Designing a minibinder for Smlt4048

The surface this binder covers is a stretch of beta strands bordered by a polar loop. The strands offer a methionine, a tyrosine and a tryptophan for nonpolar contact, while the loop carries serines, an asparagine and a lysine. Both belong to our target, the UPF0250 protein Smlt4048 from Stenotrophomonas maltophilia.

Target sequence: MEIKSDNPDHGFQFPGQFELSAMGPANRGLEHELPRLLLAAGIDVVNERISWKHSSNGKYVSVRIVFKAESREQYDLAHQALRDHPEVKWTL

Starting binder, 66 residues: MSKEEIADIFLALAEFVSEDSAWEFLYKKIKKNGVLEEVKKLIRKNPGKLEKVKRRFERIAKRLEQ

Modelled complex:
């Protein structure tokens, strides 16, 4: 059903490196907690490529995490772990 | 959650999103939540900081409201 694409522009190619971003309230430590959450779930996080930025009014933070995944299942595990966090309002 | 708080969240999302398809999805969510006018108001209050967001919002709105 899902067909793995040889063209990485619009399809996932495994194994590979992928990026997810999660947004939630600032000053809740999400920029440190979310990478740890992925690590605890067994995700191969690329620690050097964790970053975050704040919204212009300072109320929200977006945390960007790069990770390696060998399958769609590993990618989906990472995505779902971020989405399940009660403070995360959006994932990309 | 108040309409003002919902609009604040969507505005923050609009600052973080860079792809047009994600922006179209966001715009539709703003309308579904009934906070379109609240988001427009917030953008107008901070025109310098939100100019890029404003231009993108207007472009997407024009395309989707046609």
């Amino acid at each position: 059903m899902e067909i793995k694409s040889d063209n990485p522009d619009h399809g996932f190619q495994f194994p590979g490196q992928f990026e997810l971003s999660a947004m939630g309230p600032a000053n809740r430590g999400l920029e440190h907690e979310l990478p740890r959450l992925l690590l605890a779930a067994g995700i191969d996080v690329v620690n050097e490529r964790i970053s975050w930025k704040h919204s212009s009014n300072g109320k929200y933070v977006s945390v960007r995490i790069v990770f390696k995944a060998e399958s769609r299942e590993q990618y989906d595990l990472a995505h779902q772990a971020l989405r399940d966090h009660p403070e995360v309002k959006w994932t990309l | 959650m108040s309409k003002e708080e919902i609009a604040d969240i969507f505005l923050a999302l609009a600052e973080f999103v860079s792809e047009d398809s994600a922006w179209e999805f966001l715009y539709k969510k703003i309308k579904k939540n009934g906070v379109l006018e609240e988001v427009k108001k917030l953008i107008r209050k901070n025109p310098g900081k939100l100019e890029k967001v404003k231009r993108r919002f207007e472009r997407i709105a024009k395309r989707l409201e046609q």

The binder lays its first helix across this surface, and its second helix reaches target W90 through F25. Every structure and binding change described here is a computational prediction, not an experimental observation. Each design is built from the current lead, the best sequence so far, and compared with it.

1. Q: Binder L13, in the first helix, rests against target M23 and W90. What does L13→W do? A: It comes out behind the starting design in the prediction, and the binder cannot be placed reliably. Tryptophan is much bulkier than leucine and may not fit beside those target side chains.

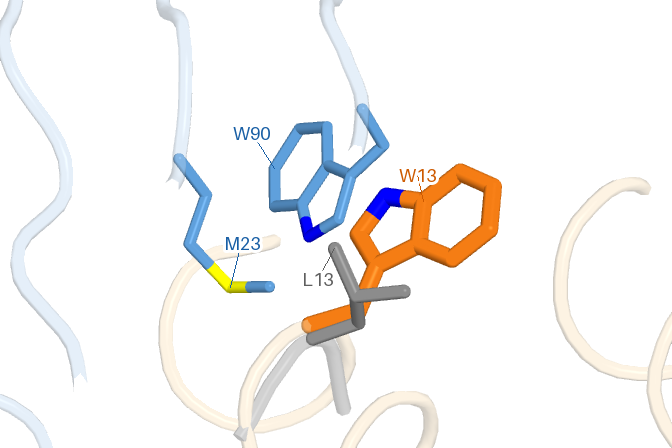
L13→W near target M23 and W90, with the old side chain in gray, the new one in orange and target residues in blue. Only one of the repeated predictions is pictured each time, with dashes for its possible hydrogen bonds; the description keeps to bonds found in a majority of the models.

2. Q: Binder D8, also in the first helix, forms a salt bridge with target K59. How does D8→L fare? A: It scores below the starting design, with no dependable model of the complex. Leucine cannot pair with a positive charge, so losing the salt bridge is a likely cost.

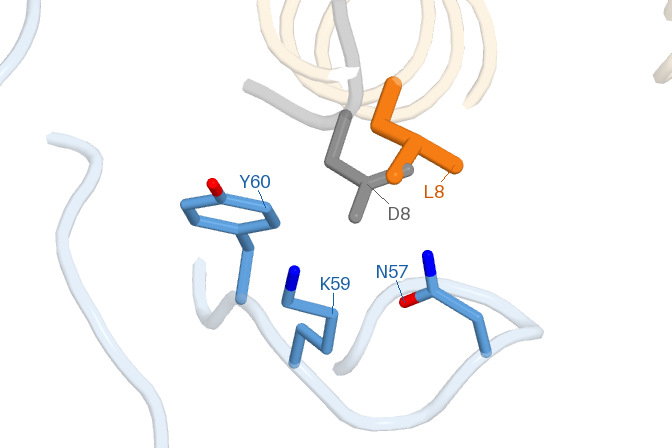
D8→L with target N57, K59 and Y60.

3. Q: From the first helix, binder F16 touches target M23, K53, H54, S55, Y60, V61 and S62. What happens with F16→W? A: The substitution is predicted to be harmful, and the binder's position becomes uncertain. Tryptophan is still aromatic, but its double ring may be the wrong shape for this site.

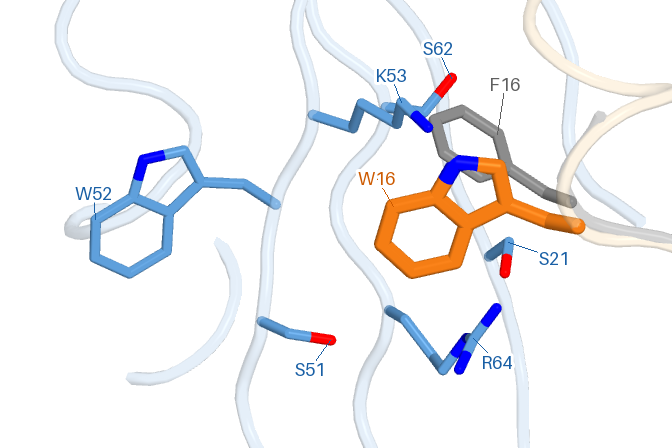
F16→W, with the old binder laid onto the new pose, near target S21, W52, K53, S62 and R64.

4. Q: Binder K49 sits in a loop and only grazes target S56. What comes of K49→I? A: It scores level with the starting design and is not kept. Isoleucine settles against S56, and binder D8 and I9 gain contacts, while E15 and F16 lose some. The gains and losses may cancel.

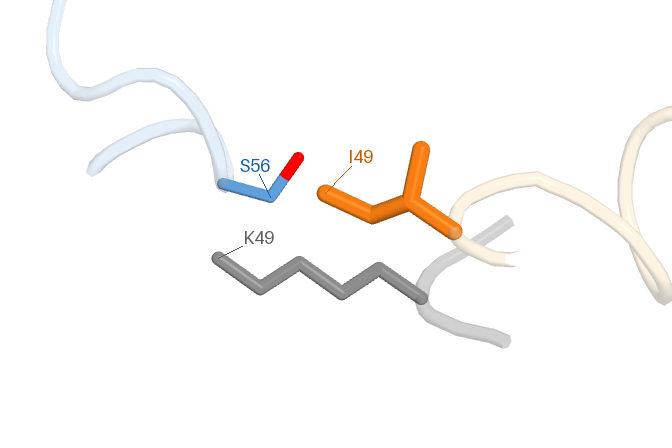
K49→I beside target S56.

5. Q: In the first helix, binder D8 pairs with target K59, A12 lies against target Y60, and F16 spreads across the strands. What if D8→V, A12→T and F16→S are made together? A: The design comes out far behind in the prediction, without a trustworthy docked structure. It removes a charge, enlarges a small residue and gives up an aromatic ring. Any of these could hurt, and this design cannot separate them.

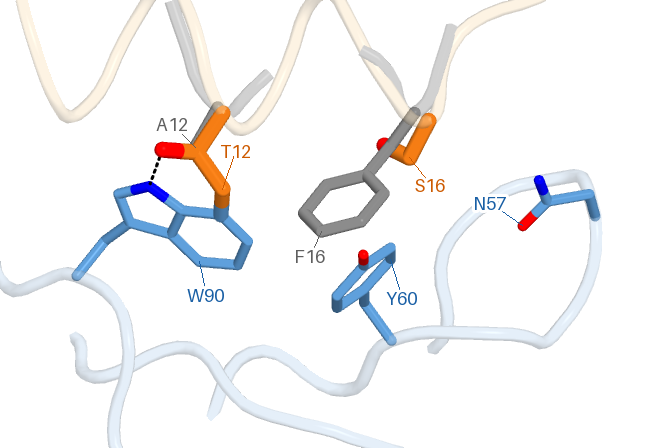
F16→S and A12→T, with the old binder laid onto the new pose, near target N57, Y60 and W90.

6. Q: Binder F16 nestles among target residues including M23, K53 and S62. What does F16→N do by itself? A: It scores far below the starting design, and no reliable arrangement emerges. Small, polar asparagine probably cannot replace the ring's broad nonpolar contact. Alongside the tryptophan result, this suggests that both size and chemistry matter here.

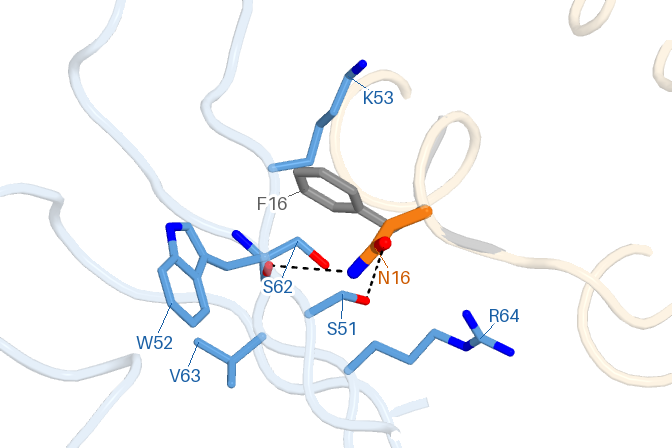
F16→N, with the old binder laid onto the new pose, near target W52, K53, S62 and R64.

7. Q: Binder I30, in the second helix, has no consistent contact with the target. How does I30→M compare? A: It comes out slightly ahead in the prediction and becomes the current lead. Methionine makes no lasting contact either, though binder F25 now reaches target I3. A subtle shift of the second helix is possible, but the contacts offer no direct explanation.

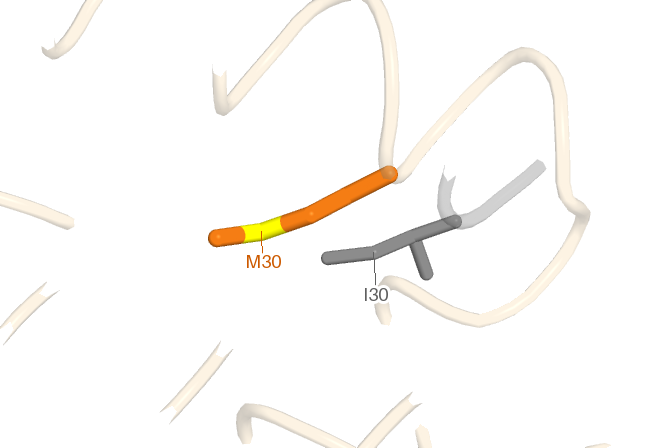
I30→M, with no target residue close enough to draw.

8. Q: In the current lead, binder loop residue K49 leans on target S56. What does K49→L change? A: The prediction is essentially unchanged, so the lead stays. Leucine only skims S56. Binder E19 gains a salt bridge with target K4 and binder D8 meets target Y60, but the second helix loses contacts with target I3 and W90, perhaps an even trade.

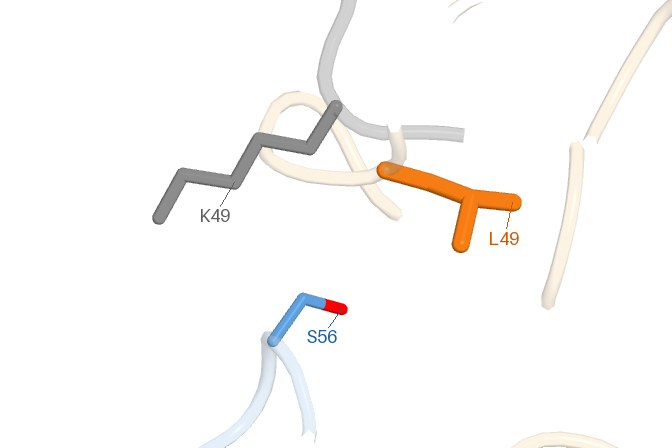
K49→L beside target S56.

9. Q: Binder A12 sets its methyl group against target Y60 from the first helix. What is the effect of A12→V? A: It is predicted to be very harmful, leaving the binder's placement unresolved. The helix probably lies too close to the target here to admit a branched side chain. Valine also favors helices less than alanine does.

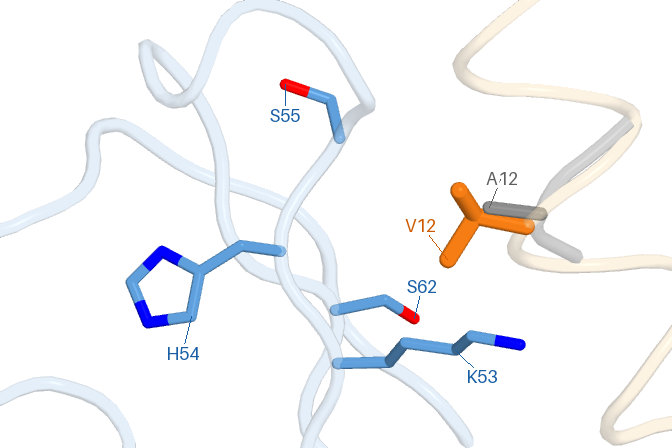
A12→V, with the old binder laid onto the new pose, near target K53, H54, S55 and S62.

10. Q: Binder E15, in the first helix, touches target S55 and S56 and hydrogen-bonds to both the side chain and backbone of S56. How does E15→Q do? A: It scores below the current lead. Glutamine keeps the hydrogen bonds but sits less snugly against S56, and the contacts of binder K49 with S56 and binder F25 with target I3 disappear. Binder D8 gains a hydrogen bond to target N57. Charged glutamate may simply be the better hydrogen-bond acceptor for this loop.

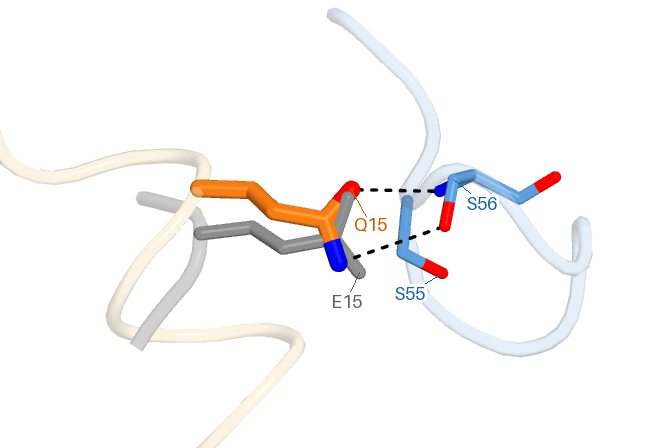
E15→Q with target S55 and S56.

11. Q: Binder K29, in the second helix, just brushes target I3. What follows from K29→I? A: The design ties with the current lead in the prediction and is set aside. Isoleucine reaches target W90, and binder V17 meets target L92. However, binder L26 leaves W90, and F25 and K49 also lose contacts, so packing seems to be redistributed more than improved.

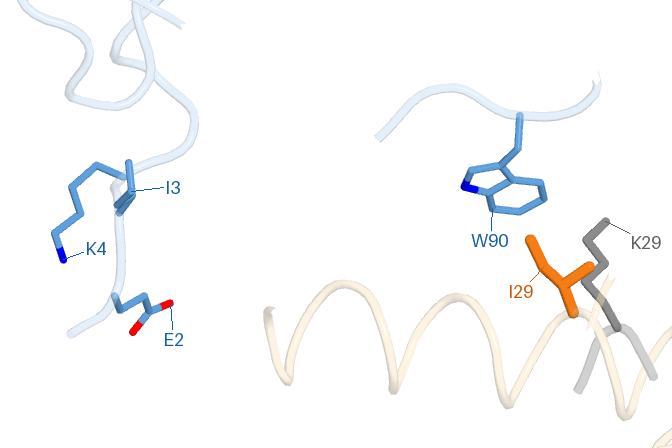
K29→I with target E2, I3, K4 and W90.

12. Q: Binder L26, in the second helix, lies against target I3 and W90. What about L26→I? A: It is predicted to be harmless but no help, and the lead stands. Isoleucine makes no consistent target contact, while binder F25 loses target I3 and binder K49 loses target S56. These peripheral contacts probably contribute little.

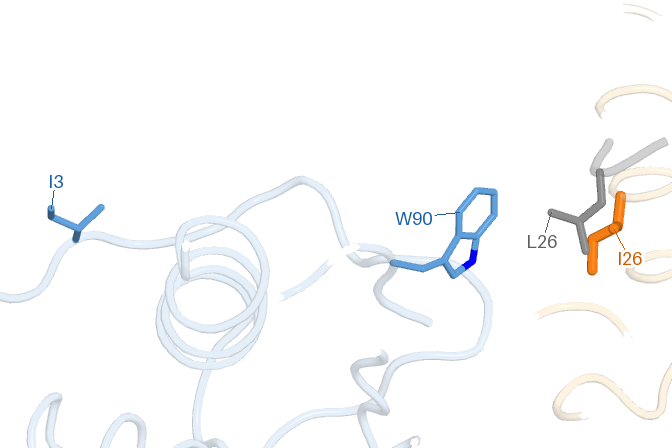
L26→I with target I3 and W90.

13. Q: Binder M1, at the tip of the chain, has no regular partner on the target. How does M1→W turn out? A: It comes out behind in the prediction. Tryptophan reaches target K89, and binder D8 and I9 gain contacts, but F16 slips from target Y60 and V61, and F25 from target W90. The bulky ring may nudge the binder into a less favorable position.

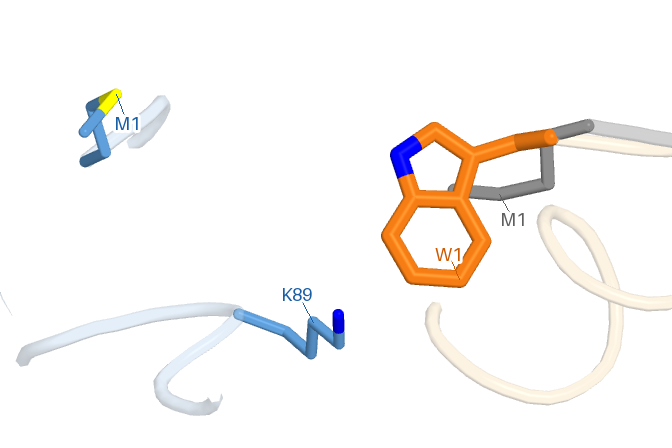
Binder M1→W with target M1 and K89.

14. Q: Binder M1 has no settled contact, L13 meets target M23 and W90, and K49 touches target S56. What do M1→S, L13→I and K49→L do together? A: The design scores above the current lead and replaces it, carrying all three substitutions forward. S1 stays free, I13 keeps the same partners, and L49 hardly reaches S56. Binder F16 loses target Y60 and V61, and F25 loses target I3, so the contacts do not explain the gain. K49→L was neutral alone and the others are not tested singly, so none can take the credit.

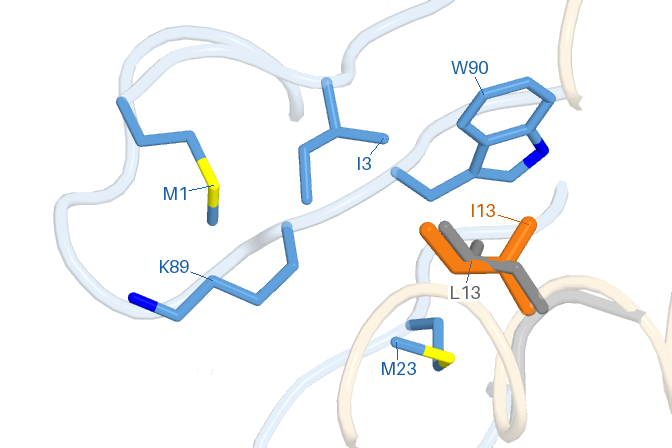
L13→I with target M1, I3, M23, K89 and W90.

15. Q: Binder L50, in a loop, makes only glancing contact with target S56. What does L50→P bring? A: It is predicted to be helpful, and this design becomes the current lead. Proline is just as marginal a partner for S56, but nearby binder N46 now hydrogen-bonds to that serine. Because proline restricts the backbone, it may hold the loop in a shape that presents N46 to the target.

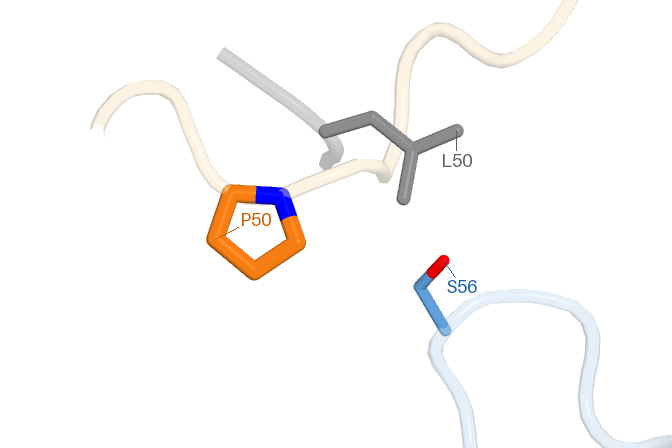
L50→P, with the old binder laid onto the new pose, beside target S56.

16. Q: Binder V17, in the loop after the first helix, lightly touches target L92. Where does V17→M land? A: It scores about even with the current lead and is not adopted. Methionine reaches target W90, and binder D8 and I9 add contacts, but E15 loses target S55 and N46 loses its hydrogen bond to target S56. Gains on the strands may be offset at the polar loop.

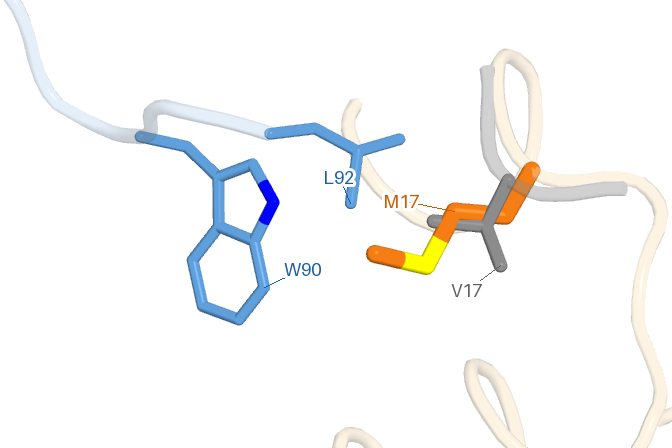
V17→M with target W90 and L92.

The best overall is design 15, which carries M1→S, L13→I, I30→M, K49→L and L50→P. It comes out far ahead of the start in the prediction, although confidence in its modelled interface is only moderate.

Final sequence: SSKEEIADIFLAIAEFVSEDSAWEFLYKKMKKNGVLEEVKKLIRKNPGLPEKVKRRFERIAKRLEQ

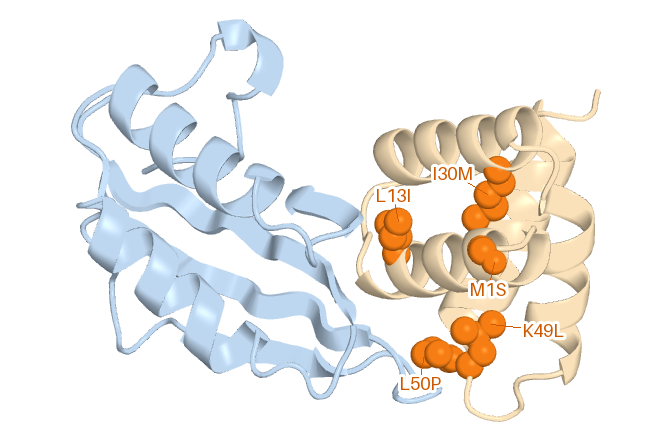
The whole final complex, with the target in pale blue, the binder in pale orange and side chains that differ from the start as orange spheres.

So what does this target want from a binder? The predictions favor a helix with a closely fitted nonpolar face over target M23, Y60 and W90. Phenylalanine is the best residue tried at binder position 16, where it spans target M23, K53 to S55, and S62. Position 12 is best kept small, with alanine against target M23 and Y60. Position 13 suits a medium aliphatic side chain, leucine or isoleucine. Binder I9 on target Y60 and binder F25 on target W90 complete the modelled patch, though neither is varied here.

At the polar edge, the predictions favor acidic binder residues: aspartate at position 8 for target K59 and N57, and glutamate at position 15 for target S55 and S56. They also favor proline at binder position 50, possibly because it helps N46 reach that same edge.

The changes to avoid, by these predictions, are tryptophan at binder positions 1, 13 or 16, a branched residue at 12, a small polar residue at 16, and loss of the negative charge at 8 or 15. New nonpolar contacts from positions 17, 29 or 49 bring no predicted benefit on their own, so weigh any added contact against what the rest of the interface gives up.